The target was the IMS import disulfide relay-system CHCH-CHCH-like Cx9C domain-containing protein from Saccharomycetales.

Target sequence: MDQTKPGFLDQFLLEDISRHCPHQFLSFHQCMTLPQPDPNQCFQQQVDLTKCIKTSVPSFAKIQNECFGKMQAYEACLKMNKSNTKSCSHELQNLRNCAFGTIDK

Starting nanobody (numbered sequentially along the chain): EVQLLESGGGEVQPGGSLRLSCAASGFTSRGAISSWYRQAPGKQREWVSVILTDGRTDYAESVKGRFTISRDNAKNTLYLQMSSLRAEDTAVYYCAKTIFLDFQFVYYWGQGTLVTVKP

Here is the predicted structure of the unmutated complex.
């Protein structure tokens, strides 16, 4: 699928992740970019990164607290539509609107 | 649209030096994690170096002290300065960038540039 350019929100969140979870991000990145015969090879690195993002990245913590329902809706839609994530654009827009309002203050 | 283009590869004698460049277009590199990888003939692709958004760097043990990763954010360009080159450094070198888009990590790869260290 064609990819859009990252916006201000995307870049801000990546910077915040990289600042607060550099080791977990690097470990997951290295695992995901190497050829792996086992699809679950990177599961522990994914769990470690997700935990760090939720506990140590301030922007994500605010979004989790203020936009929880919209985040759950987007995640559920992605699970149902793994091969066609564009079908989740409504849920994504709802989450983006909430998240942008959260970090803008 | 998003393109990463490596350059600077070539043939060099053992002990020599080369500087690889990776020019990015189609997005700003602010907030991107940038990496170098390499793949020698008959081997799996391996990680070489990374530079994080805040400028911190790390290296594979096999190249530590000989290679230096750097970037110029104004030019959207990533560099790899290679020194004290050895035959085992012969490989196709790839740059990679990681961004965050729509609450997901997205990875981009270049086409690669060949480095040959002649015996």
């Amino acid at each position: 699928m064609d990819q859009t350019k990252p916006g201000f929100l995307d870049q801000f969140l990546l910077e915040d992740i990289s600042r607060h979870c550099p080791h977990q991000f690097l470990s997951f990145h290295q695992c995901m970019t190497l050829p792996q015969p086992d699809p679950n090879q990177c599961f522990q690195q994914q769990v470690d990164l997700t935990k760090c993002i939720k506990t140590s990245v301030p922007s994500f913590a605010k979004i989790q607290n203020e936009c929880f329902g919209k985040m759950q809706a987007y995640e559920a839609c992605l699970k149902m539509n793994k091969s066609n994530t564009k079908s989740c654009s409504h849920e994504l827009q709802n989450l983006r609107n909430c998240a942008f309002g959260t970090i803008d203050k | 649209e998003v393109q990463l283009l490596e350059s600077g590869g070539g043939e060099v004698q053992p002990g020599g030096s080369l500087r690889l460049s990776c020019a990015a277009s189609g997005f700003t590199s602010r907030g991107a994690i940038s990496s170098w990888y390499r793949q020698a003939p008959g081997k799996q692709r391996e990680w070489v170096s990374v530079i994080l958004t805040d400028g911190r760097t790390d290296y594979a043990e096999s190249v530590k002290g000989r290679f230096t990763i750097s970037r110029d954010n104004a030019k959207n360009t990533l560099y790899l300065q290679m020194s004290s080159l050895r035959a085992e450094d012969t490989a196709v070198y790839y740059c990679a960038k990681t961004i965050f888009l729509d609450f997901q990590f997205v990875y981009y790869w270049g086409q690669g540039t060949l480095v040959t260290v002649k015996p």

All structures and binding outcomes described here were predicted by computation rather than measured.

## Variant 1: position 30

Binder arginine 30, in CDR1, was changed to lysine. The arginine had hydrogen-bonded to target Gln11 and formed a salt bridge with target Glu15. On this prediction, the substitution would leave binding about the same, so the starting design remained the incumbent. Lys30 made no persistent contact and binder Thr28 lost its bond to target Gln11, suggesting that these polar interactions contributed little.

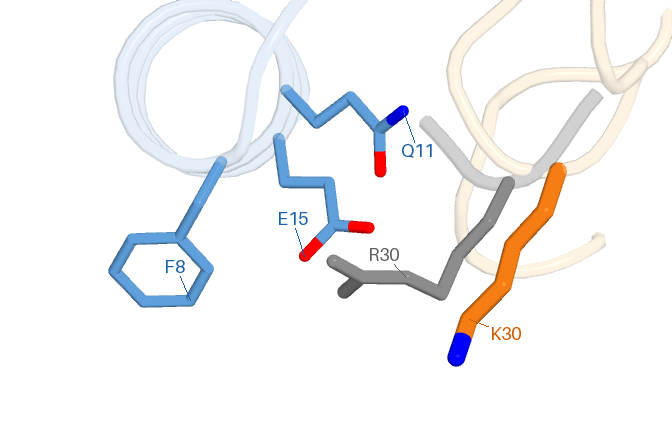
Arginine 30 to lysine near target Gln11 and Glu15, with the old side chain gray, the new one orange and target residues blue. These views use one predicted model apiece and draw its polar contacts as dashes; the text counts only contacts that most of the models share.

## Variant 2: position 30

Binder arginine 30, the partner of target Gln11 and Glu15, was next changed to leucine. Relative to the incumbent, this weakened the predicted association and was not retained. The complex could not be modelled reliably, leaving the cause unclear.

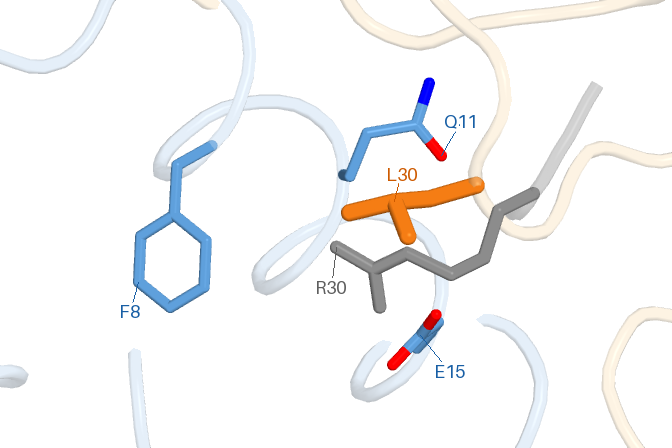
Arginine 30 to leucine, with target Phe8, Gln11 and Glu15.

## Variant 3: position 30

Binder arginine 30 was changed to tyrosine, replacing the same polar contacts' donor with an uncharged aromatic residue. Predicted binding held steady versus the incumbent, which was kept. The binder's placement was again uncertain, but a positive charge here appeared unnecessary.

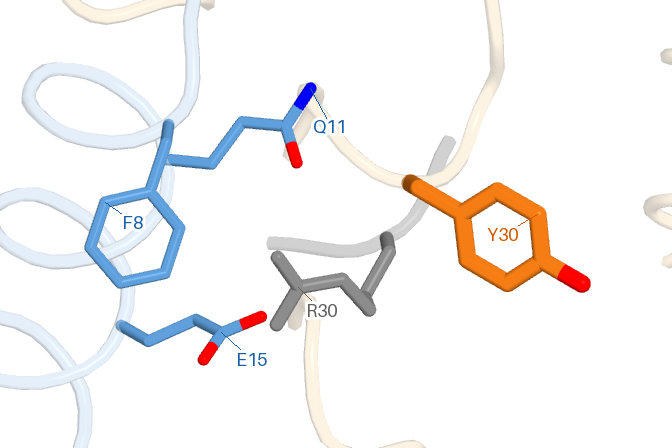
Arginine 30 to tyrosine, with target Phe8, Gln11 and Glu15.

## Variant 4: position 52

Binder leucine 52, in CDR2, was changed to tryptophan. The leucine had only grazed target Pro22. Here the substitution raised predicted binding greatly, and the variant became the incumbent. Trp52 lay against target Ser18, Pro22, Phe25 and Leu26. Its broad indole ring probably covered a largely hydrophobic helical surface that leucine had left exposed, outweighing the loss of hydrogen bonds from binder Thr28 and Tyr37.

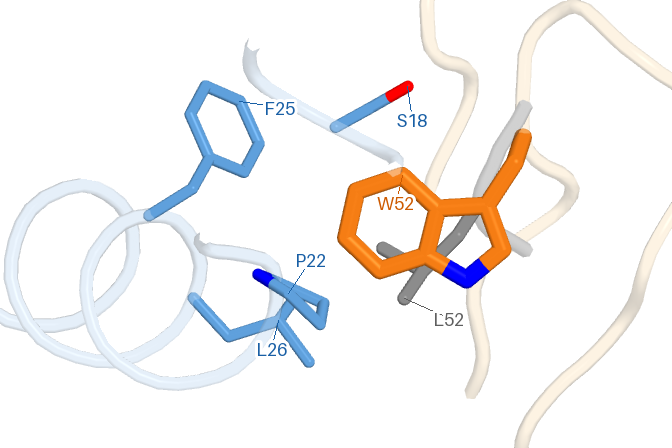
Leucine 52 to tryptophan, with target Ser18, Pro22, Phe25 and Leu26.

## Variant 5: position 99

Binder isoleucine 99, a CDR3 residue resting on target Pro6, was changed to serine. The substitution was predicted to make a looser binder than the incumbent and was dropped. Ser99 only brushed target Leu14, and was probably too short and polar to replace the hydrophobic contact with the proline ring.

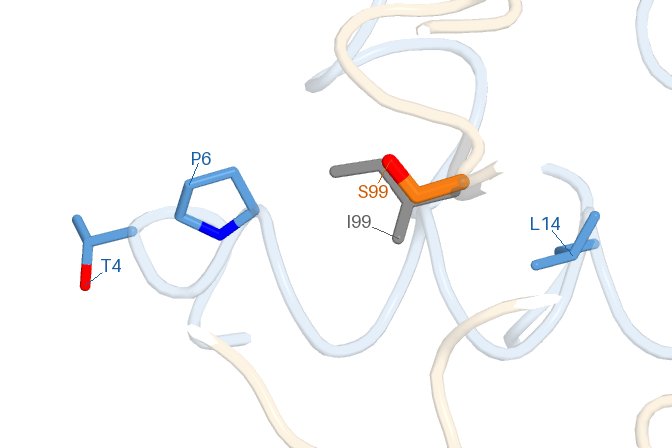
Isoleucine 99 to serine, with target Thr4, Pro6 and Leu14.

## Variant 6: positions 98 and 104

In the binder's CDR3, threonine 98 was changed to serine and glutamine 104 to arginine. The threonine had contacted target Phe25 and hydrogen-bonded to target His29, while the glutamine had rested on target Leu78. On this prediction, the pair would make binding stronger, and both were carried forward.

Ser98 lay against target Phe25 and His29 without the hydrogen bond, and Arg104 skimmed target Tyr74, Leu78 and Thr85. Binder framework residues Tyr37 and Trp47 gained hydrogen bonds to target Gln30. The binder may have seated more favorably, but neither substitution could be credited alone.

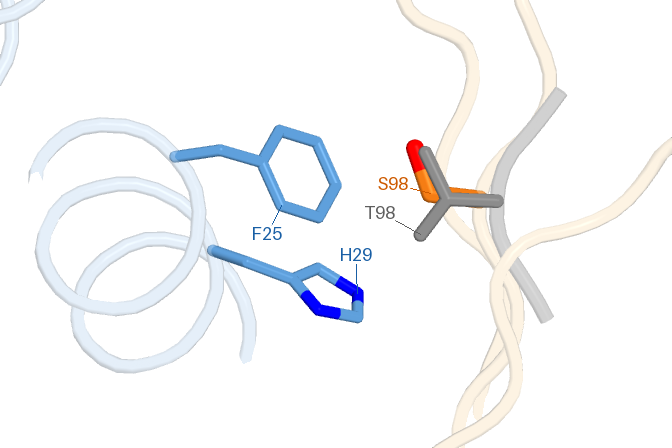
Threonine 98 to serine, with target Phe25 and His29.

## Variant 7: position 100

Binder phenylalanine 100, in CDR3, was changed to asparagine. Its ring had nestled among target Leu13, Leu14, Ile17 and Phe60. Relative to the incumbent, the substitution greatly weakened the predicted association and was rejected. Asn100 contacted target Leu14 and Asp10, hydrogen-bonding to the latter's backbone. That bond probably could not repay the loss of an aromatic ring from a hydrophobic patch.

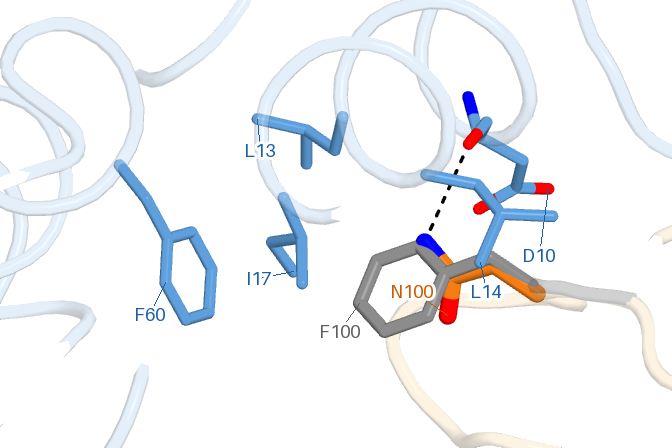
Phenylalanine 100 to asparagine, with target Asp10, Leu13, Leu14, Ile17 and Phe60.

## Variant 8: position 107

Binder tyrosine 107, a CDR3 residue lying against target Phe28, His29 and Met32, was changed to methionine. Computed binding held steady, and the incumbent stayed. Met107 retained only the His29 contact, so a flexible nonpolar chain seemed an adequate substitute despite its narrower footprint.

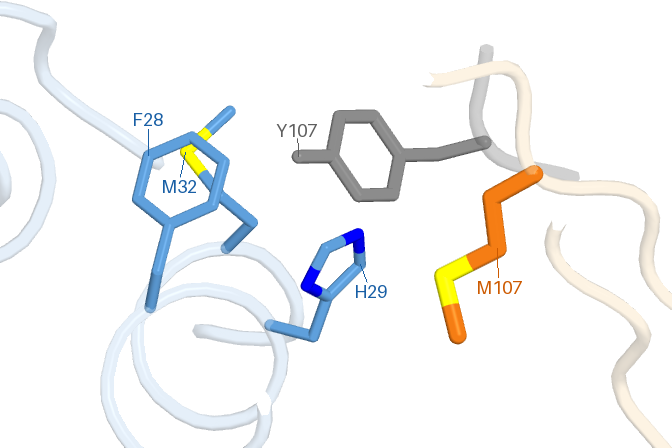
Tyrosine 107 to methionine, with target Phe28, His29 and Met32.

## Variant 9: positions 100 and 107

Binder phenylalanine 100 was changed to histidine and tyrosine 107 to glutamine. The former had occupied the patch around target Leu13 and Ile17, and the latter had covered target Phe28, His29 and Met32. Here the pair lowered predicted binding and was discarded. His100 met target Asp10, Leu13 and Leu14 but not Ile17 or Phe60, while Gln107 scarcely reached target His29. Both sites traded hydrophobic contact for polarity, and either could have been responsible.

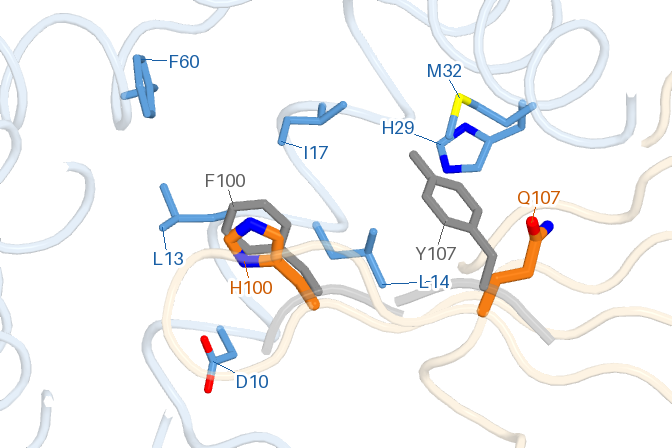
Phenylalanine 100 to histidine and tyrosine 107 to glutamine, with target Leu13, Leu14, Ile17, His29 and Met32.

## Variant 10: position 98

Binder serine 98, adjoining target Phe25 and His29, was changed to methionine. The result was expected to bind more loosely than the incumbent and was not kept. Met98 touched the same residues, but binder Trp52 lost contact with target Leu26, and binder Thr53 with target Leu14. The longer side chain may have crowded the site and shifted CDR2.

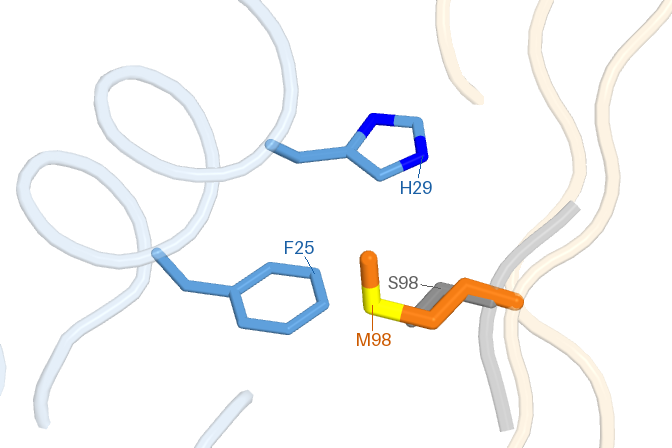
Serine 98 to methionine, with target Phe25 and His29.

## Variant 11: position 101

Binder leucine 101, in CDR3, was changed to valine. The leucine had made glancing contacts with target Thr4, Lys5, Pro6 and Asp10. On this prediction, the substitution would make no appreciable difference to binding, and leucine was retained. Val101 settled on target Pro6, suggesting that either aliphatic residue suited this loop.

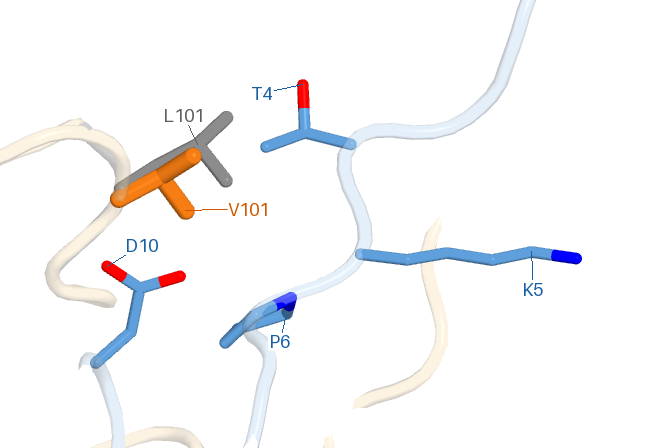
Leucine 101 to valine, with target Thr4, Lys5, Pro6 and Asp10.

## Variant 12: position 107

Binder tyrosine 107 was changed to aspartate, removing the ring that met target Phe28, His29 and Met32. Relative to the incumbent, this sharply weakened the computed association and was rejected. No dependable structure emerged. Placing a charge against a mostly nonpolar surface may have been costly, although no contacts were available to support that explanation.

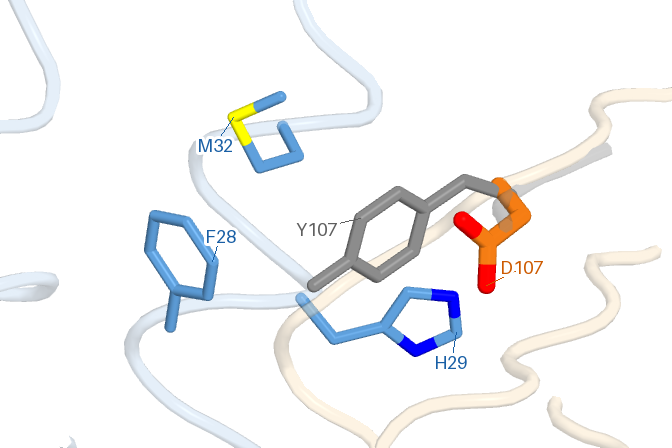
Tyrosine 107 to aspartate, superimposed on the incumbent's bound structure, with target Phe28, His29 and Met32.

## Variant 13: positions 58 and 104

Binder aspartate 58, in CDR2, was changed to glutamate and arginine 104 back to glutamine. The aspartate had lacked a lasting contact, and the arginine had lightly touched target Tyr74, Leu78 and Thr85. Predicted binding deteriorated versus the incumbent, and neither substitution was kept. Glu58 grazed target Leu26, and Gln104 grazed target Tyr74 and Leu78. Binder Trp47 lost its bond to target Gln30, but the contacts did not reveal which substitution mattered.

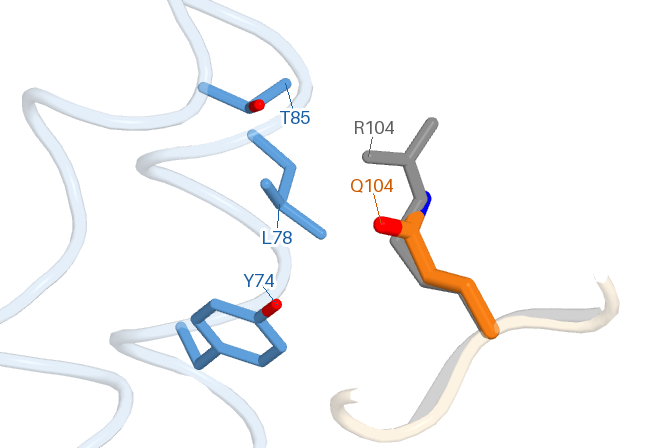
Arginine 104 to glutamine, with target Tyr74, Leu78 and Thr85.

## Variant 14: positions 99 and 104

Binder isoleucine 99, on target Pro6, was changed to valine, and arginine 104, near target Tyr74, Leu78 and Thr85, to glutamine. Here the pair lowered modelled binding and was dropped. Val99 still met target Pro6 and Gln104 brushed target Leu78, but the framework's hydrogen bonds to target Gln30 disappeared. Together with the preceding variant, this hinted that Arg104 was useful, although neither variant isolated it.

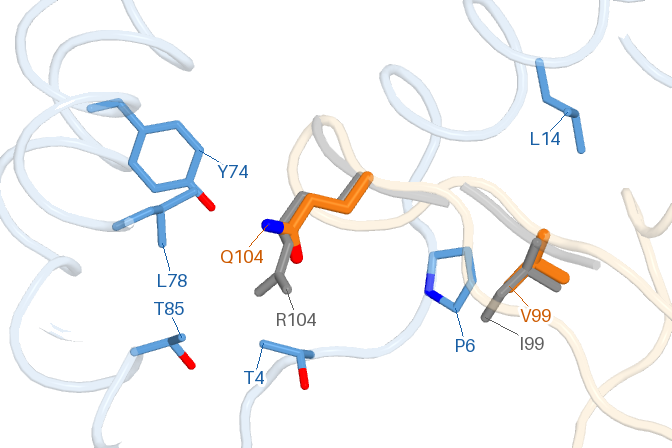
Isoleucine 99 to valine and arginine 104 to glutamine, with target Pro6, Tyr74, Leu78 and Thr85.

## Variant 15: position 107

Binder tyrosine 107 was changed to phenylalanine, deleting the hydroxyl from the ring beside target Phe28, His29 and Met32. The substitution was predicted to make a tighter binder, which became the incumbent. Phe107 kept those contacts and added target Phe25, while binder Ser98 gained a hydrogen bond to target His29. A wholly nonpolar ring probably suited this surface best, consistent with the tolerance of methionine and the penalty for aspartate.

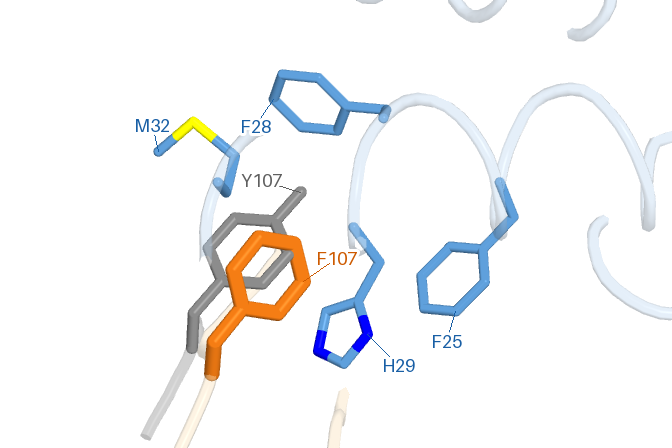
Tyrosine 107 to phenylalanine, with target Phe25, Phe28, His29 and Met32.

## Variant 16: positions 102 and 103

In the binder's CDR3, aspartate 102 was changed to glutamate and phenylalanine 103 to valine. The aspartate had touched target Leu92 and made backbone hydrogen bonds to target Asp10 and Tyr74, despite Asp10's like charge. The phenylalanine had sat among target Leu9, Leu13, Phe60, Ile63, Met71, Tyr74, Leu92 and Leu95. On this prediction, the pair would make binding far weaker, and it was rejected.

Glu102 preserved the backbone bonds and the Leu92 contact, whereas Val103 made only a backbone hydrogen bond to target Asp10. Emptying the hydrophobic pocket was a plausible cause, although the two substitutions were not separated.

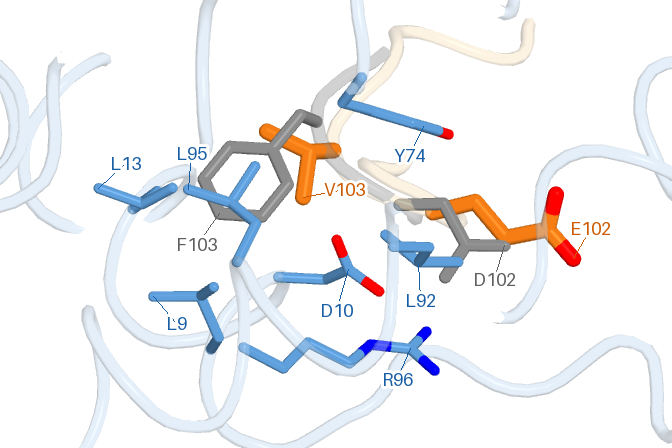
Aspartate 102 to glutamate and phenylalanine 103 to valine, with target Leu9, Asp10, Leu13, Tyr74, Leu92 and Leu95.

## Variant 17: positions 53 and 101

Binder threonine 53, in CDR2, was changed to histidine and leucine 101 to tyrosine. They had rested on target Leu14 and Pro6, respectively. Relative to the incumbent, the pair greatly weakened the predicted association and was discarded. His53 contacted target Glu15 instead, while Tyr101 kept target Pro6 and reached target Asp2 and Gln3, hydrogen-bonding to the Asp2 backbone. The larger side chains may have disturbed the fit, but the contacts did not explain so large a loss.

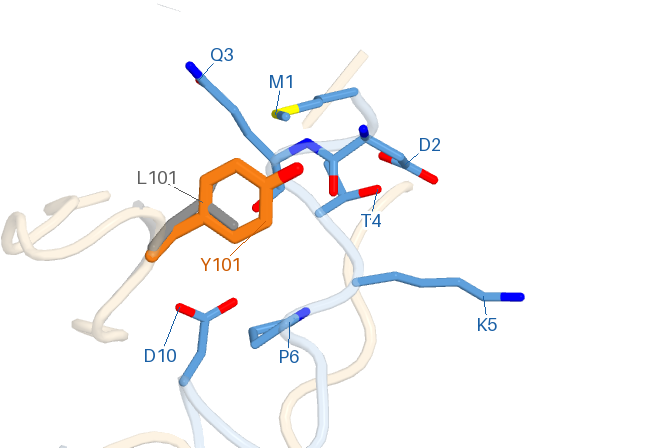
Leucine 101 to tyrosine, with target Asp2, Gln3 and Pro6.

## Variant 18: positions 101 and 102

Binder leucine 101, on target Pro6, was changed to tyrosine, and aspartate 102, backbone-bonded to target Asp10 and Tyr74, to methionine. Computed binding deteriorated versus the incumbent, which was kept. Tyr101 lay along target Thr4, Lys5 and Pro6. Met102 removed the like-charge pairing but lost the bond to target Tyr74, and binder Phe103 lost contact with target Leu9, Ile63 and Met71. Either substitution may have partly unseated that ring.

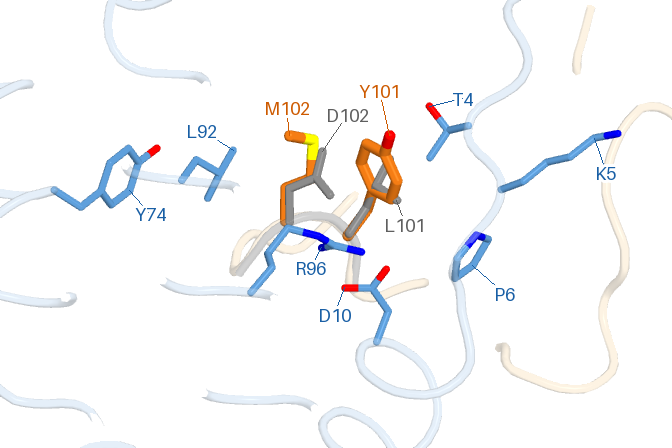
Leucine 101 to tyrosine and aspartate 102 to methionine, with target Pro6, Asp10, Tyr74 and Leu92.

## Variant 19: position 56

Binder arginine 56, in CDR2, was changed to histidine. The arginine had hydrogen-bonded to the backbone of target Ser18. Here the substitution kept predicted binding steady, and the incumbent stayed. His56 had no stable contact with the target, suggesting that the bond was dispensable.

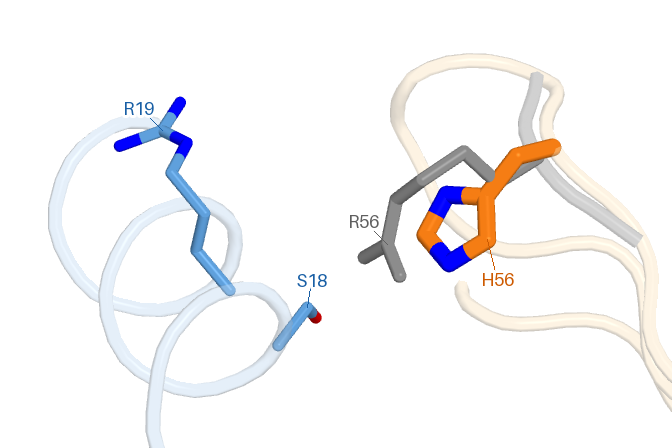
Arginine 56 to histidine, with target Ser18 and Arg19.

## Final design and predicted preferences

The best design combined leucine 52 to tryptophan, threonine 98 to serine, glutamine 104 to arginine and tyrosine 107 to phenylalanine. It was predicted to bind far better than the starting nanobody, and its interface was modelled with confidence.

Final sequence: EVQLLESGGGEVQPGGSLRLSCAASGFTSRGAISSWYRQAPGKQREWVSVIWTDGRTDYAESVKGRFTISRDNAKNTLYLQMSSLRAEDTAVYYCAKSIFLDFRFVFYWGQGTLVTVKP

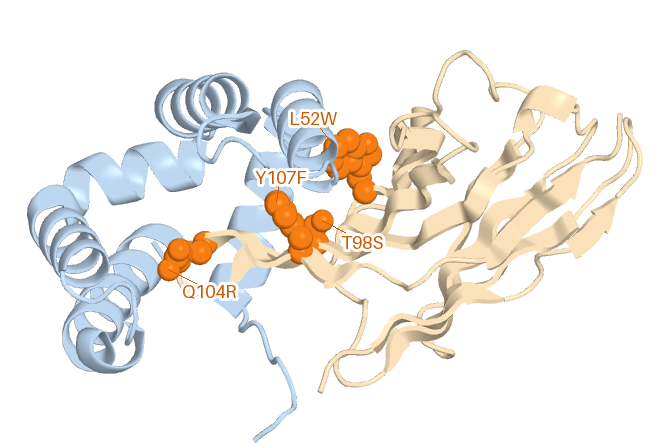
The final complex, with the target pale blue, the binder pale orange and side chains that differ from the start as orange spheres.

The predictions favored aromatic side chains on the hydrophobic faces of the target's helices. Binder Trp52 covered target Pro22, Phe25 and Leu26, binder Phe100 met target Leu13, Leu14 and Ile17, and binder Phe107 covered target Phe25, Phe28, His29 and Met32. Binder Phe103 and Phe105 also made extensive hydrophobic contacts, although the former was changed only in a pair and the latter never.

Around this core, the predictions favored a small residue at binder position 98 and aliphatic residues at 99 and 101. Support for binder Thr53, Asp102 and Arg104 came only from paired substitutions, and the polar contacts of binder Arg30 and Arg56 appeared replaceable, although leucine at 30 fared worse. The predictions disfavored small polar residues at binder positions 99 and 100, a negative charge at 107 and extra bulk at 98, along with combinations that shrank 103 or placed tyrosine at 101.